Reading a minibinder interface on a thioredoxin family protein

The binder covers a patch of loops and short helical stretches on a thioredoxin family protein from Sulfuricurvum sp. Leucine and methionine side chains form a nonpolar area there, bordered by polar residues and loop backbone available for hydrogen bonding.

Target sequence, possibly one domain of the protein: MHLLLFGTGCDSCRELAATIEEAIRRCEYTVTFEKTSDLHRMLSYGIQSTPSVVLEGKLLSVGKKLTLEEVMAAFDTANAMKTNHPVLQL

Starting minibinder, 75 residues: SEEEEEEAEVALLSPEDRRNYRRAKRQFKRLMRRAKRKGNRLYIRLAARLWRNIGRQFGISDRVTEEIIEAALNN

The two are predicted to dock like this:
Amino acid sequence: MHLLLFGTGCDSCRELAATIEEAIRRCEYTVTFEKTSDLHRMLSYGIQSTPSVVLEGKLLSVGKKLTLEEVMAAFDTANAMKTNHPVLQL
Amino acid sequence: SEEEEEEAEVALLSPEDRRNYRRAKRQFKRLMRRAKRKGNRLYIRLAARLWRNIGRQFGISDRVTEEIIEAALNN
């Protein structure tokens, strides 16, 4: 699964990055963690605040610090969507 | 002047935060120039709102932040 963190490198962005890294260490999923400060990409998602998180192409949060528990729960939800797909793209 | 106010506030930032702020400002001005050229009013509004949030995250006063938006709109 792919996680994208938008941030400008401020303290709140660094704190969220550390929380995400800890969640990745604790989970059993393979998570690709991308960090970017590209404002053009932010606006393409309609993001008007940082830090912001996109998980599996879906906007998870905007301008909100996520707790470790919230990140772990988001990973479980994204994985369940992959494994509980009883019908191919119909 | 607004430039003097900005530099005084930026001087209070760590060297890393100052670098990150200036990089973000360069990107913001580029985005605004592109959006103005295309006449995209929604994109201008979104970029300005993002810039206000960025200024607050770095502890830059709203006055300085708004002057930067106005300067970008008037160029």
């Amino acid at each position: 699964m792919h996680l994208l963190l938008f941030g400008t490198g401020c303290d709140s962005c660094r704190e969220l990055a550390a929380t995400i890294e800890e969640a990745i260490r604790r989970c059993e999923y393979t998570v690709t963690f991308e960090k970017t400060s590209d404002l053009h990409r932010m606006l393409s998602y309609g993001i008007q605040s940082t830090p912001s998180v996109v998980l599996e192409g879906k906007l998870l949060s905007v301008g909100k610090k996520l707790t470790l528990e919230e990140v772990m729960a988001a990973f479980d939800t994204a994985n369940a969507m992959k494994t509980n797909h009883p019908v191919l793209q119909l | 002047s607004e430039e003097e106010e900005e530099e005084a506030e930026v001087a209070l930032l760590s060297p890393e935060d100052r670098r990150n702020y200036r990089r973000a400002k360069r990107q913001f001005k580029r985005l605004m120039r592109r959006a103005k050229r295309k006449g995209n009013r929604l994109y201008i509004r979104l970029a300005a709102r993002l810039w206000r949030n960025i200024g607050r995250q770095f502890g830059i006063s709203d006055r300085v932040t708004e002057e930067i938006i106005e300067a970008a709109l008037n160029n």

All structures and outcomes here come from modelling, so every verdict on binding is a prediction, not a measurement. The binder meets the target with its second and third helices. Each step makes one or more mutations in the parent, meaning the best binder so far, and is compared with it.

Problem 1. Binder Leu50, in helix 3, rests against target Leu39, Met42, Leu43, Gln48 and Ser49. What does L50T do?

Solution. The modelled interaction gets weaker, and the parent stays. Of those partners, Thr50 reaches only Gln48. A short, polar side chain probably leaves the nonpolar area poorly covered, and hydrogen bonds that form elsewhere do not compensate.

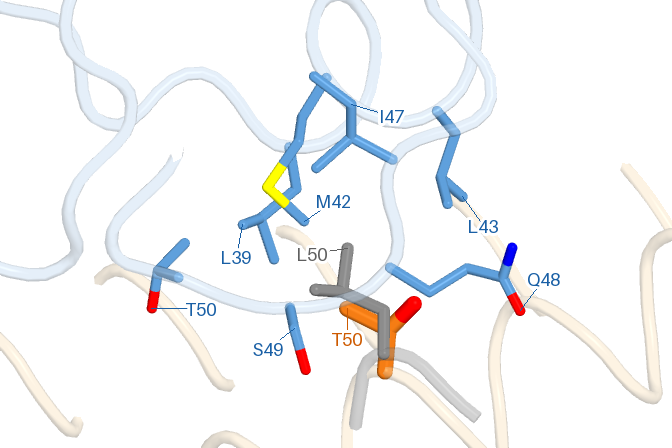
L50T near target Leu39, Met42, Leu43 and Gln48, with the old side chain gray, the new one orange and target residues blue. Each close-up shows one of several predicted models, with close polar atoms joined by dashes; some don't hold up in repeat predictions, and the text doesn't count them.

Problem 2. Binder Leu46, also in helix 3, lies against target Gln48. How does L46R fare?

Solution. It is predicted to bind better and becomes the parent. Arg46 still touches Gln48, while binder Tyr43 now contacts target His40 and hydrogen bonds to it. Binder Asn53 trades its bonds to target Ser49 and Thr50 for one to the Gln48 backbone. The gain may be indirect, or arginine may simply suit a polar neighbour better.

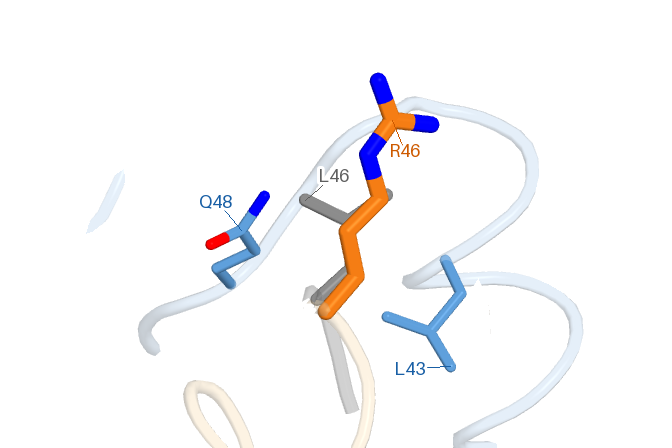
L46R beside target Leu43 and Gln48.

Problem 3. Binder Gln57 touches target Cys10 and hydrogen bonds to Thr50, and binder Phe58 leans on target Thr8. What follows from Q57N with F58H?

Solution. The modelled interface improves, and both mutations carry forward. Asn57 keeps the bonds to the Thr50 side chain and backbone, and binder Asn53 now bonds there too. His58 touches Thr8 and Cys10 and hydrogen bonds to the side chain and backbone of Thr8, which a phenyl ring cannot do. The richer polar network is a plausible cause, though neither mutation can be credited alone.

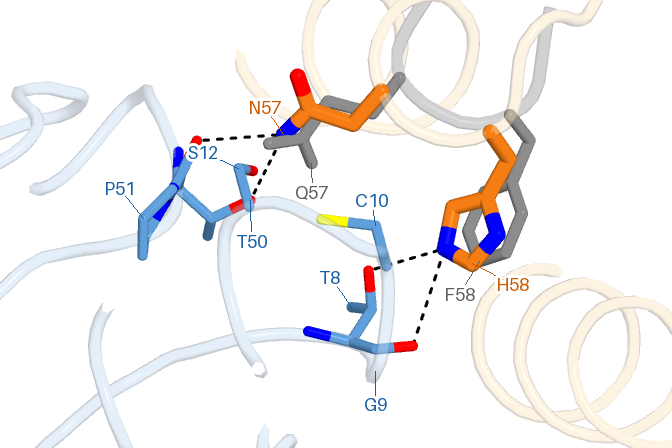
Q57N and F58H among target Thr8, Gly9, Cys10 and Thr50.

Problem 4. Binder Glu16 grazes target Arg14, and binder Ala47 only just reaches target Leu43. What is the effect of E16A with A47L?

Solution. Predicted binding is about the same, so the parent is kept. Ala16 has no lasting contact, while Leu47 settles against Leu43. Both changes may be too peripheral to matter, or their effects may cancel.

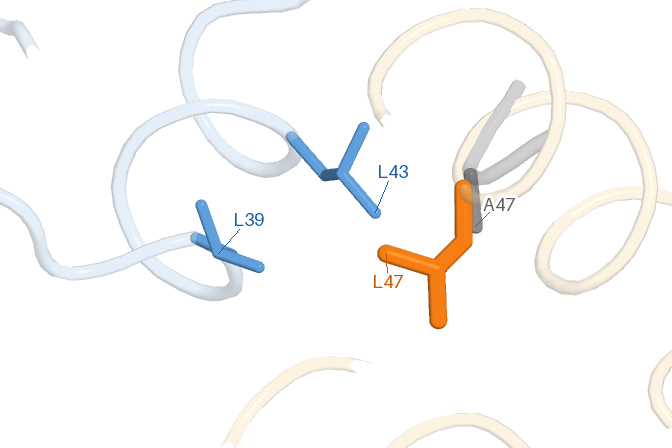
A47L near target Leu39 and Leu43.

Problem 5. Binder Asp17 forms a salt bridge with target Arg14, close to the like-charged Asp11. Binder Leu50 covers target Leu39, Met42 and Leu43. What happens with D17W and L50Q?

Solution. The pair is predicted to bind far worse and is dropped. The model finds no reliable placement for the binder, so new contacts cannot be read. Tryptophan cannot form the salt bridge, and glutamine brings a polar amide to a nonpolar area; either or both could be responsible.

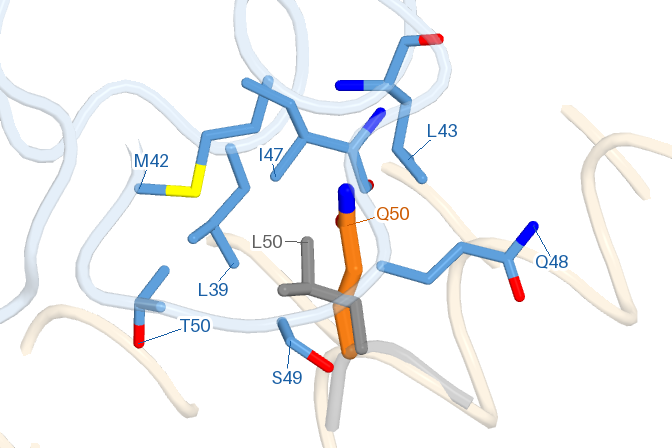
L50Q, with the variant laid onto the parent's pose, near target Leu39, Met42, Leu43 and Gln48.

Problem 6. Binder Arg46 touches target Gln48, and binder His58 hydrogen bonds to target Thr8. How do the reversions R46L and H58F compare with the parent?

Solution. The modelled interface deteriorates, and the parent stands. Leu46 still meets Gln48 and Phe58 meets Thr8 and Cys10, but the bonds to Thr8 vanish, as does binder Tyr43's contact with target His40. This mirrors steps 2 and 3 and suggests that Asn57 is not sufficient by itself.

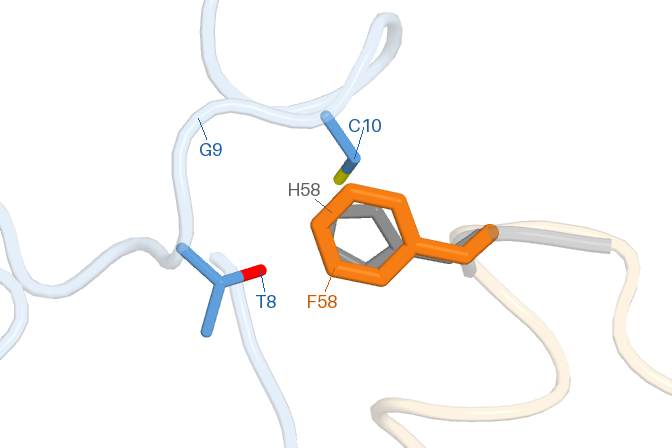
H58F beside target Thr8, Gly9 and Cys10.

Problem 7. Binder Arg23, in helix 2, has no persistent contact with the target. What does the charge reversal R23D do?

Solution. The modelled interaction is essentially unchanged, and the mutation is not kept. Asp23 merely brushes target Ser37, so this position probably lies too far out for its charge to count.

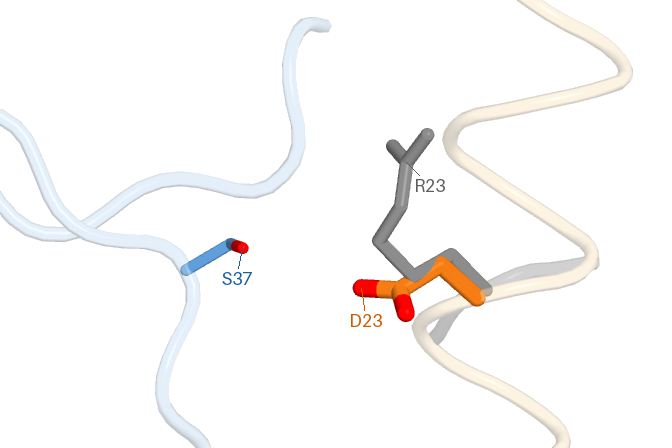
R23D near target Ser37.

Problem 8. Binder Ala24 sits against target Thr8. Binder Gln27 touches target Leu39 and hydrogen bonds to the backbone of Ser37 and Leu39. What comes of A24L with Q27E?

Solution. This variant is predicted to bind worse and is set aside. Leu24 reaches Leu39 as well as Thr8, but binder His58 loses its bond to the Thr8 side chain. Glu27 gives up the Ser37 bond and puts negative charge near target Asp38. Crowding and repulsion could both contribute.

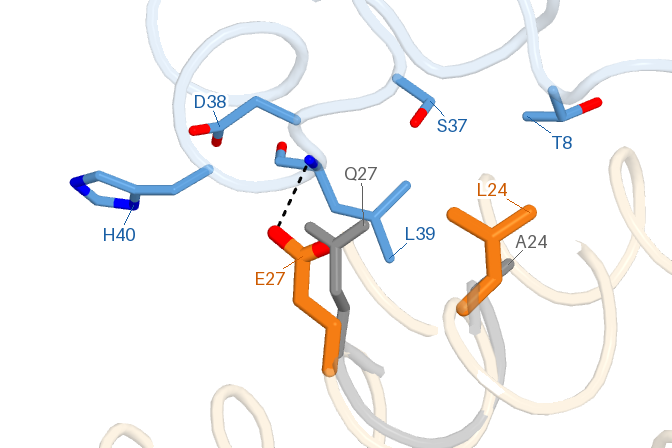
A24L and Q27E near target Thr8, Ser37, Asp38 and Leu39.

Problem 9. Binder Arg49 hydrogen bonds to target Gln48, and binder Ile54 fits against target Thr8 and Leu39. How does the binder respond to R49F with I54L?

Solution. The modelled interaction gets much weaker, so the parent remains. Phe49 touches Gln48 without bonding, and Leu54 keeps Leu39 but loses Thr8. Binder Gln27 switches from target Ser37 to Asp38, and binder Tyr43 leaves target His40. These scattered changes suggest a shifted fit, though the two mutations cannot be separated.

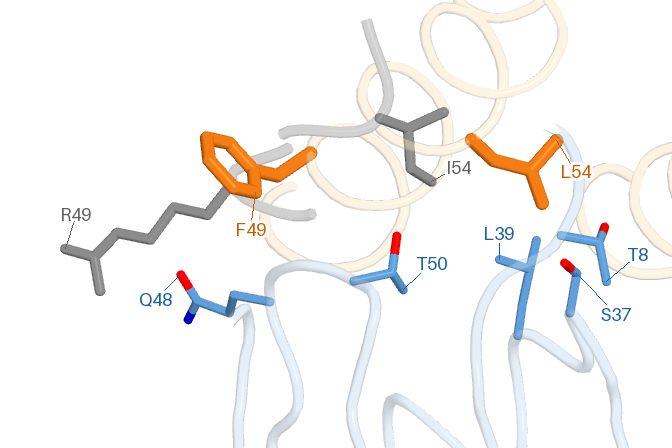
R49F and I54L with target Thr8, Leu39 and Gln48.

Problem 10. Binder Glu16 lightly touches target Arg14, and binder Ala24 adjoins target Thr8. What results from E16P with A24Q?

Solution. Predicted binding is worse, and neither mutation is kept. Pro16 makes no stable contact. Gln24 leaves Thr8 for Ser37 and Leu39, bonding to the Ser37 backbone, while binder Gln27 loses that bond and binder Tyr43 loses target His40. The larger residue may displace its neighbours, and proline may also disturb helix 2.

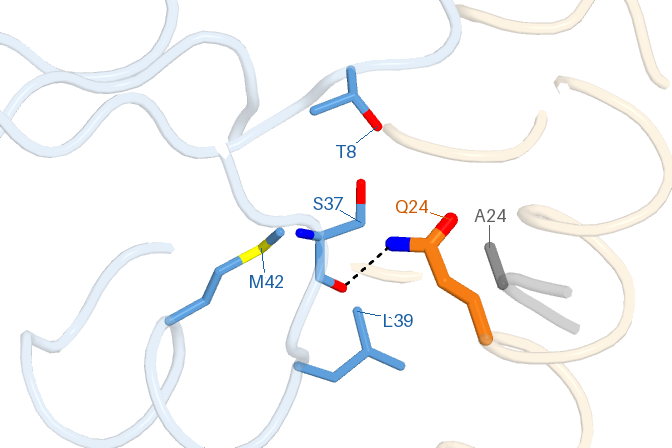
A24Q among target Thr8, Ser37, Leu39 and Met42.

Problem 11. Binder Arg49 bonds to target Gln48, while binder His58 bonds to target Thr8 and touches Cys10. What do R49Y and H58E do together?

Solution. The modelled interface deteriorates sharply, and the parent is retained. Tyr49 lies against Gln48 with no hydrogen bond, and Glu58 only skims Thr8, Gly9 and Cys10. Losing histidine's fit to this loop is a likely cause, but an aromatic residue at binder position 49 also features in step 9.

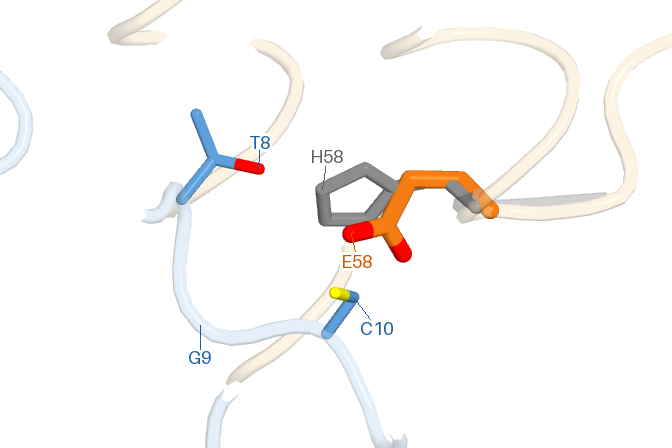
H58E near target Thr8, Gly9 and Cys10.

Problem 12. Binder Asn53 touches target Ser49 and hydrogen bonds to the side chain and backbone of Thr50. What is the effect of N53Q?

Solution. The binder is predicted to bind worse, so Asn53 stays. Gln53 keeps those bonds and also presses against Thr50, so the contacts do not explain the loss. Perhaps the longer, more flexible side chain costs more to hold in place.

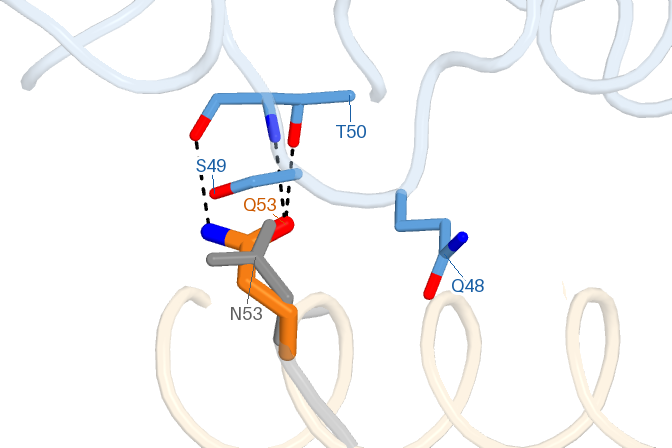
N53Q beside target Gln48, Ser49 and Thr50.

Problem 13. Binder Glu16 has only a glancing contact with target Arg14. How does E16A fare alone?

Solution. The modelled interaction holds about level, and the parent is unchanged. Ala16 makes no regular contact, so the glutamate seems to add little. This implies that A47L in step 4 is roughly neutral too.

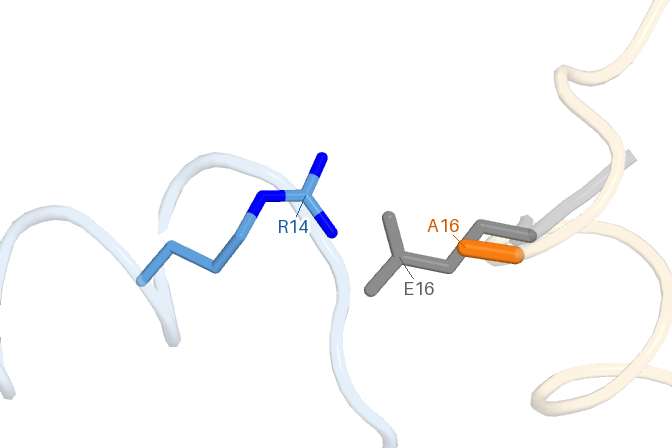
E16A near target Arg14.

Problem 14. Binder Arg49 lies along target Gln48 and hydrogen bonds to it. What does R49A do?

Solution. Predicted binding stays much the same, and the parent keeps Arg49. Ala49 still touches Gln48, and the bond appears dispensable. The large losses in steps 9 and 11 therefore more likely come from the accompanying mutations or from aromatic bulk here.

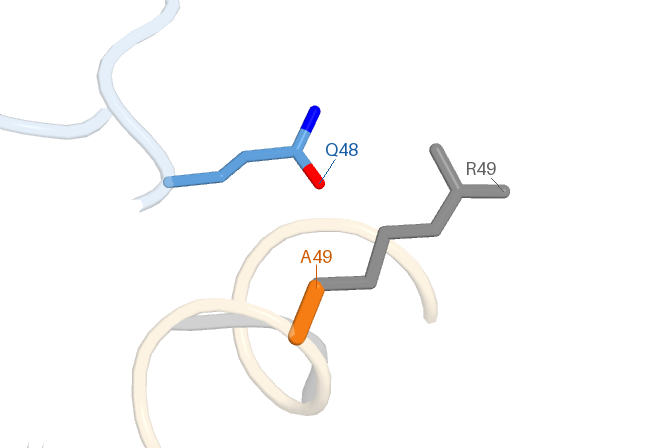
R49A beside target Gln48.

Problem 15. Binder Glu16 is at the fringe of target Arg14, and binder Ala24 contacts target Thr8. What follows from E16M with A24L?

Solution. The modelled interaction gets weaker, and the pair is discarded. Met16 has no settled contact. Leu24 touches Thr8 and Leu39, and binder His58 again loses its bond to the Thr8 side chain, as in step 8. Since position 16 tolerates alanine, crowding by Leu24 is the likelier cause, although it is not tested alone.

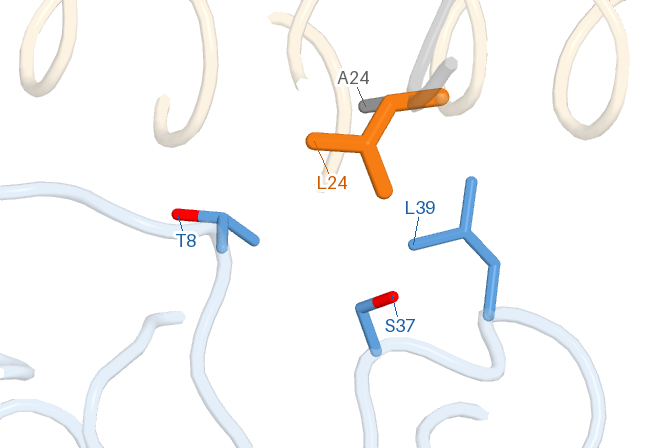
A24L near target Thr8, Ser37 and Leu39.

Problem 16. Binder Glu70, in helix 4, makes no sustained contact with the target. What does E70Q do?

Solution. There is no appreciable change in predicted binding, and the parent stays. Gln70 is also away from the interface, which probably explains why removing the charge matters so little.

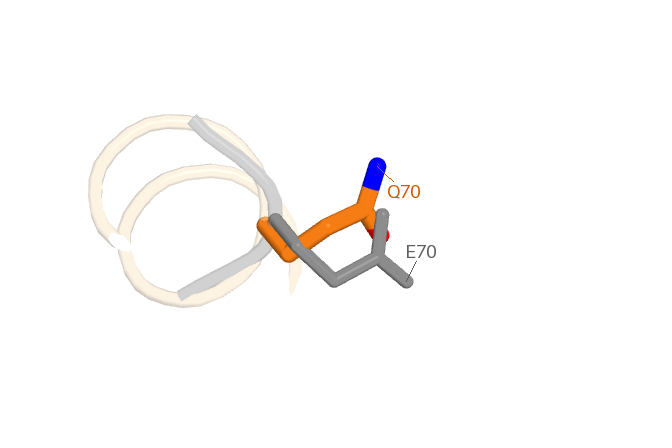
E70Q, with no target residue close enough to be drawn.

The best design is the parent from step 3, carrying L46R, Q57N and F58H. It is predicted to bind far better than the start, with a confidently modelled interface.

Final sequence: SEEEEEEAEVALLSPEDRRNYRRAKRQFKRLMRRAKRKGNRLYIRRAARLWRNIGRNHGISDRVTEEIIEAALNN

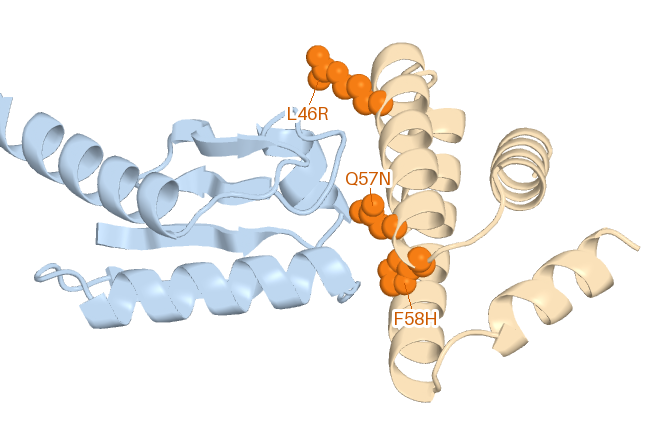
The whole final complex, with the target pale blue, the binder pale orange and the side chains that differ from the start as orange spheres.

The predictions favor a nonpolar centre bordered by compact hydrogen-bonding side chains. Binder Leu50 covers target Leu39, Met42 and Leu43, supported by Leu31 and Ile54 against Leu39. At the border, they favor binder Asn53 and Asn57 facing target Thr50, His58 facing Thr8, and Arg46 beside Gln48, with Tyr43 reaching His40. The best design also retains a small Ala24, the neutral amide of Gln27 and the salt bridge from Asp17 to target Arg14, although none is tested in isolation.

The predictions argue against a polar residue at binder position 50 or a longer amide at 53. On the evidence of paired mutations, they also discourage bulk at 24, acids at 27 or 58, aromatics at 17 or 49, leucine at 54 and a return to phenylalanine at 58. Binder positions 23, 47 and 70 tolerate the changes tried, and 16 and 49 accept alanine, so the modelled interface depends more on the fit around target Leu39, Thr8 and Thr50 than on these outer contacts.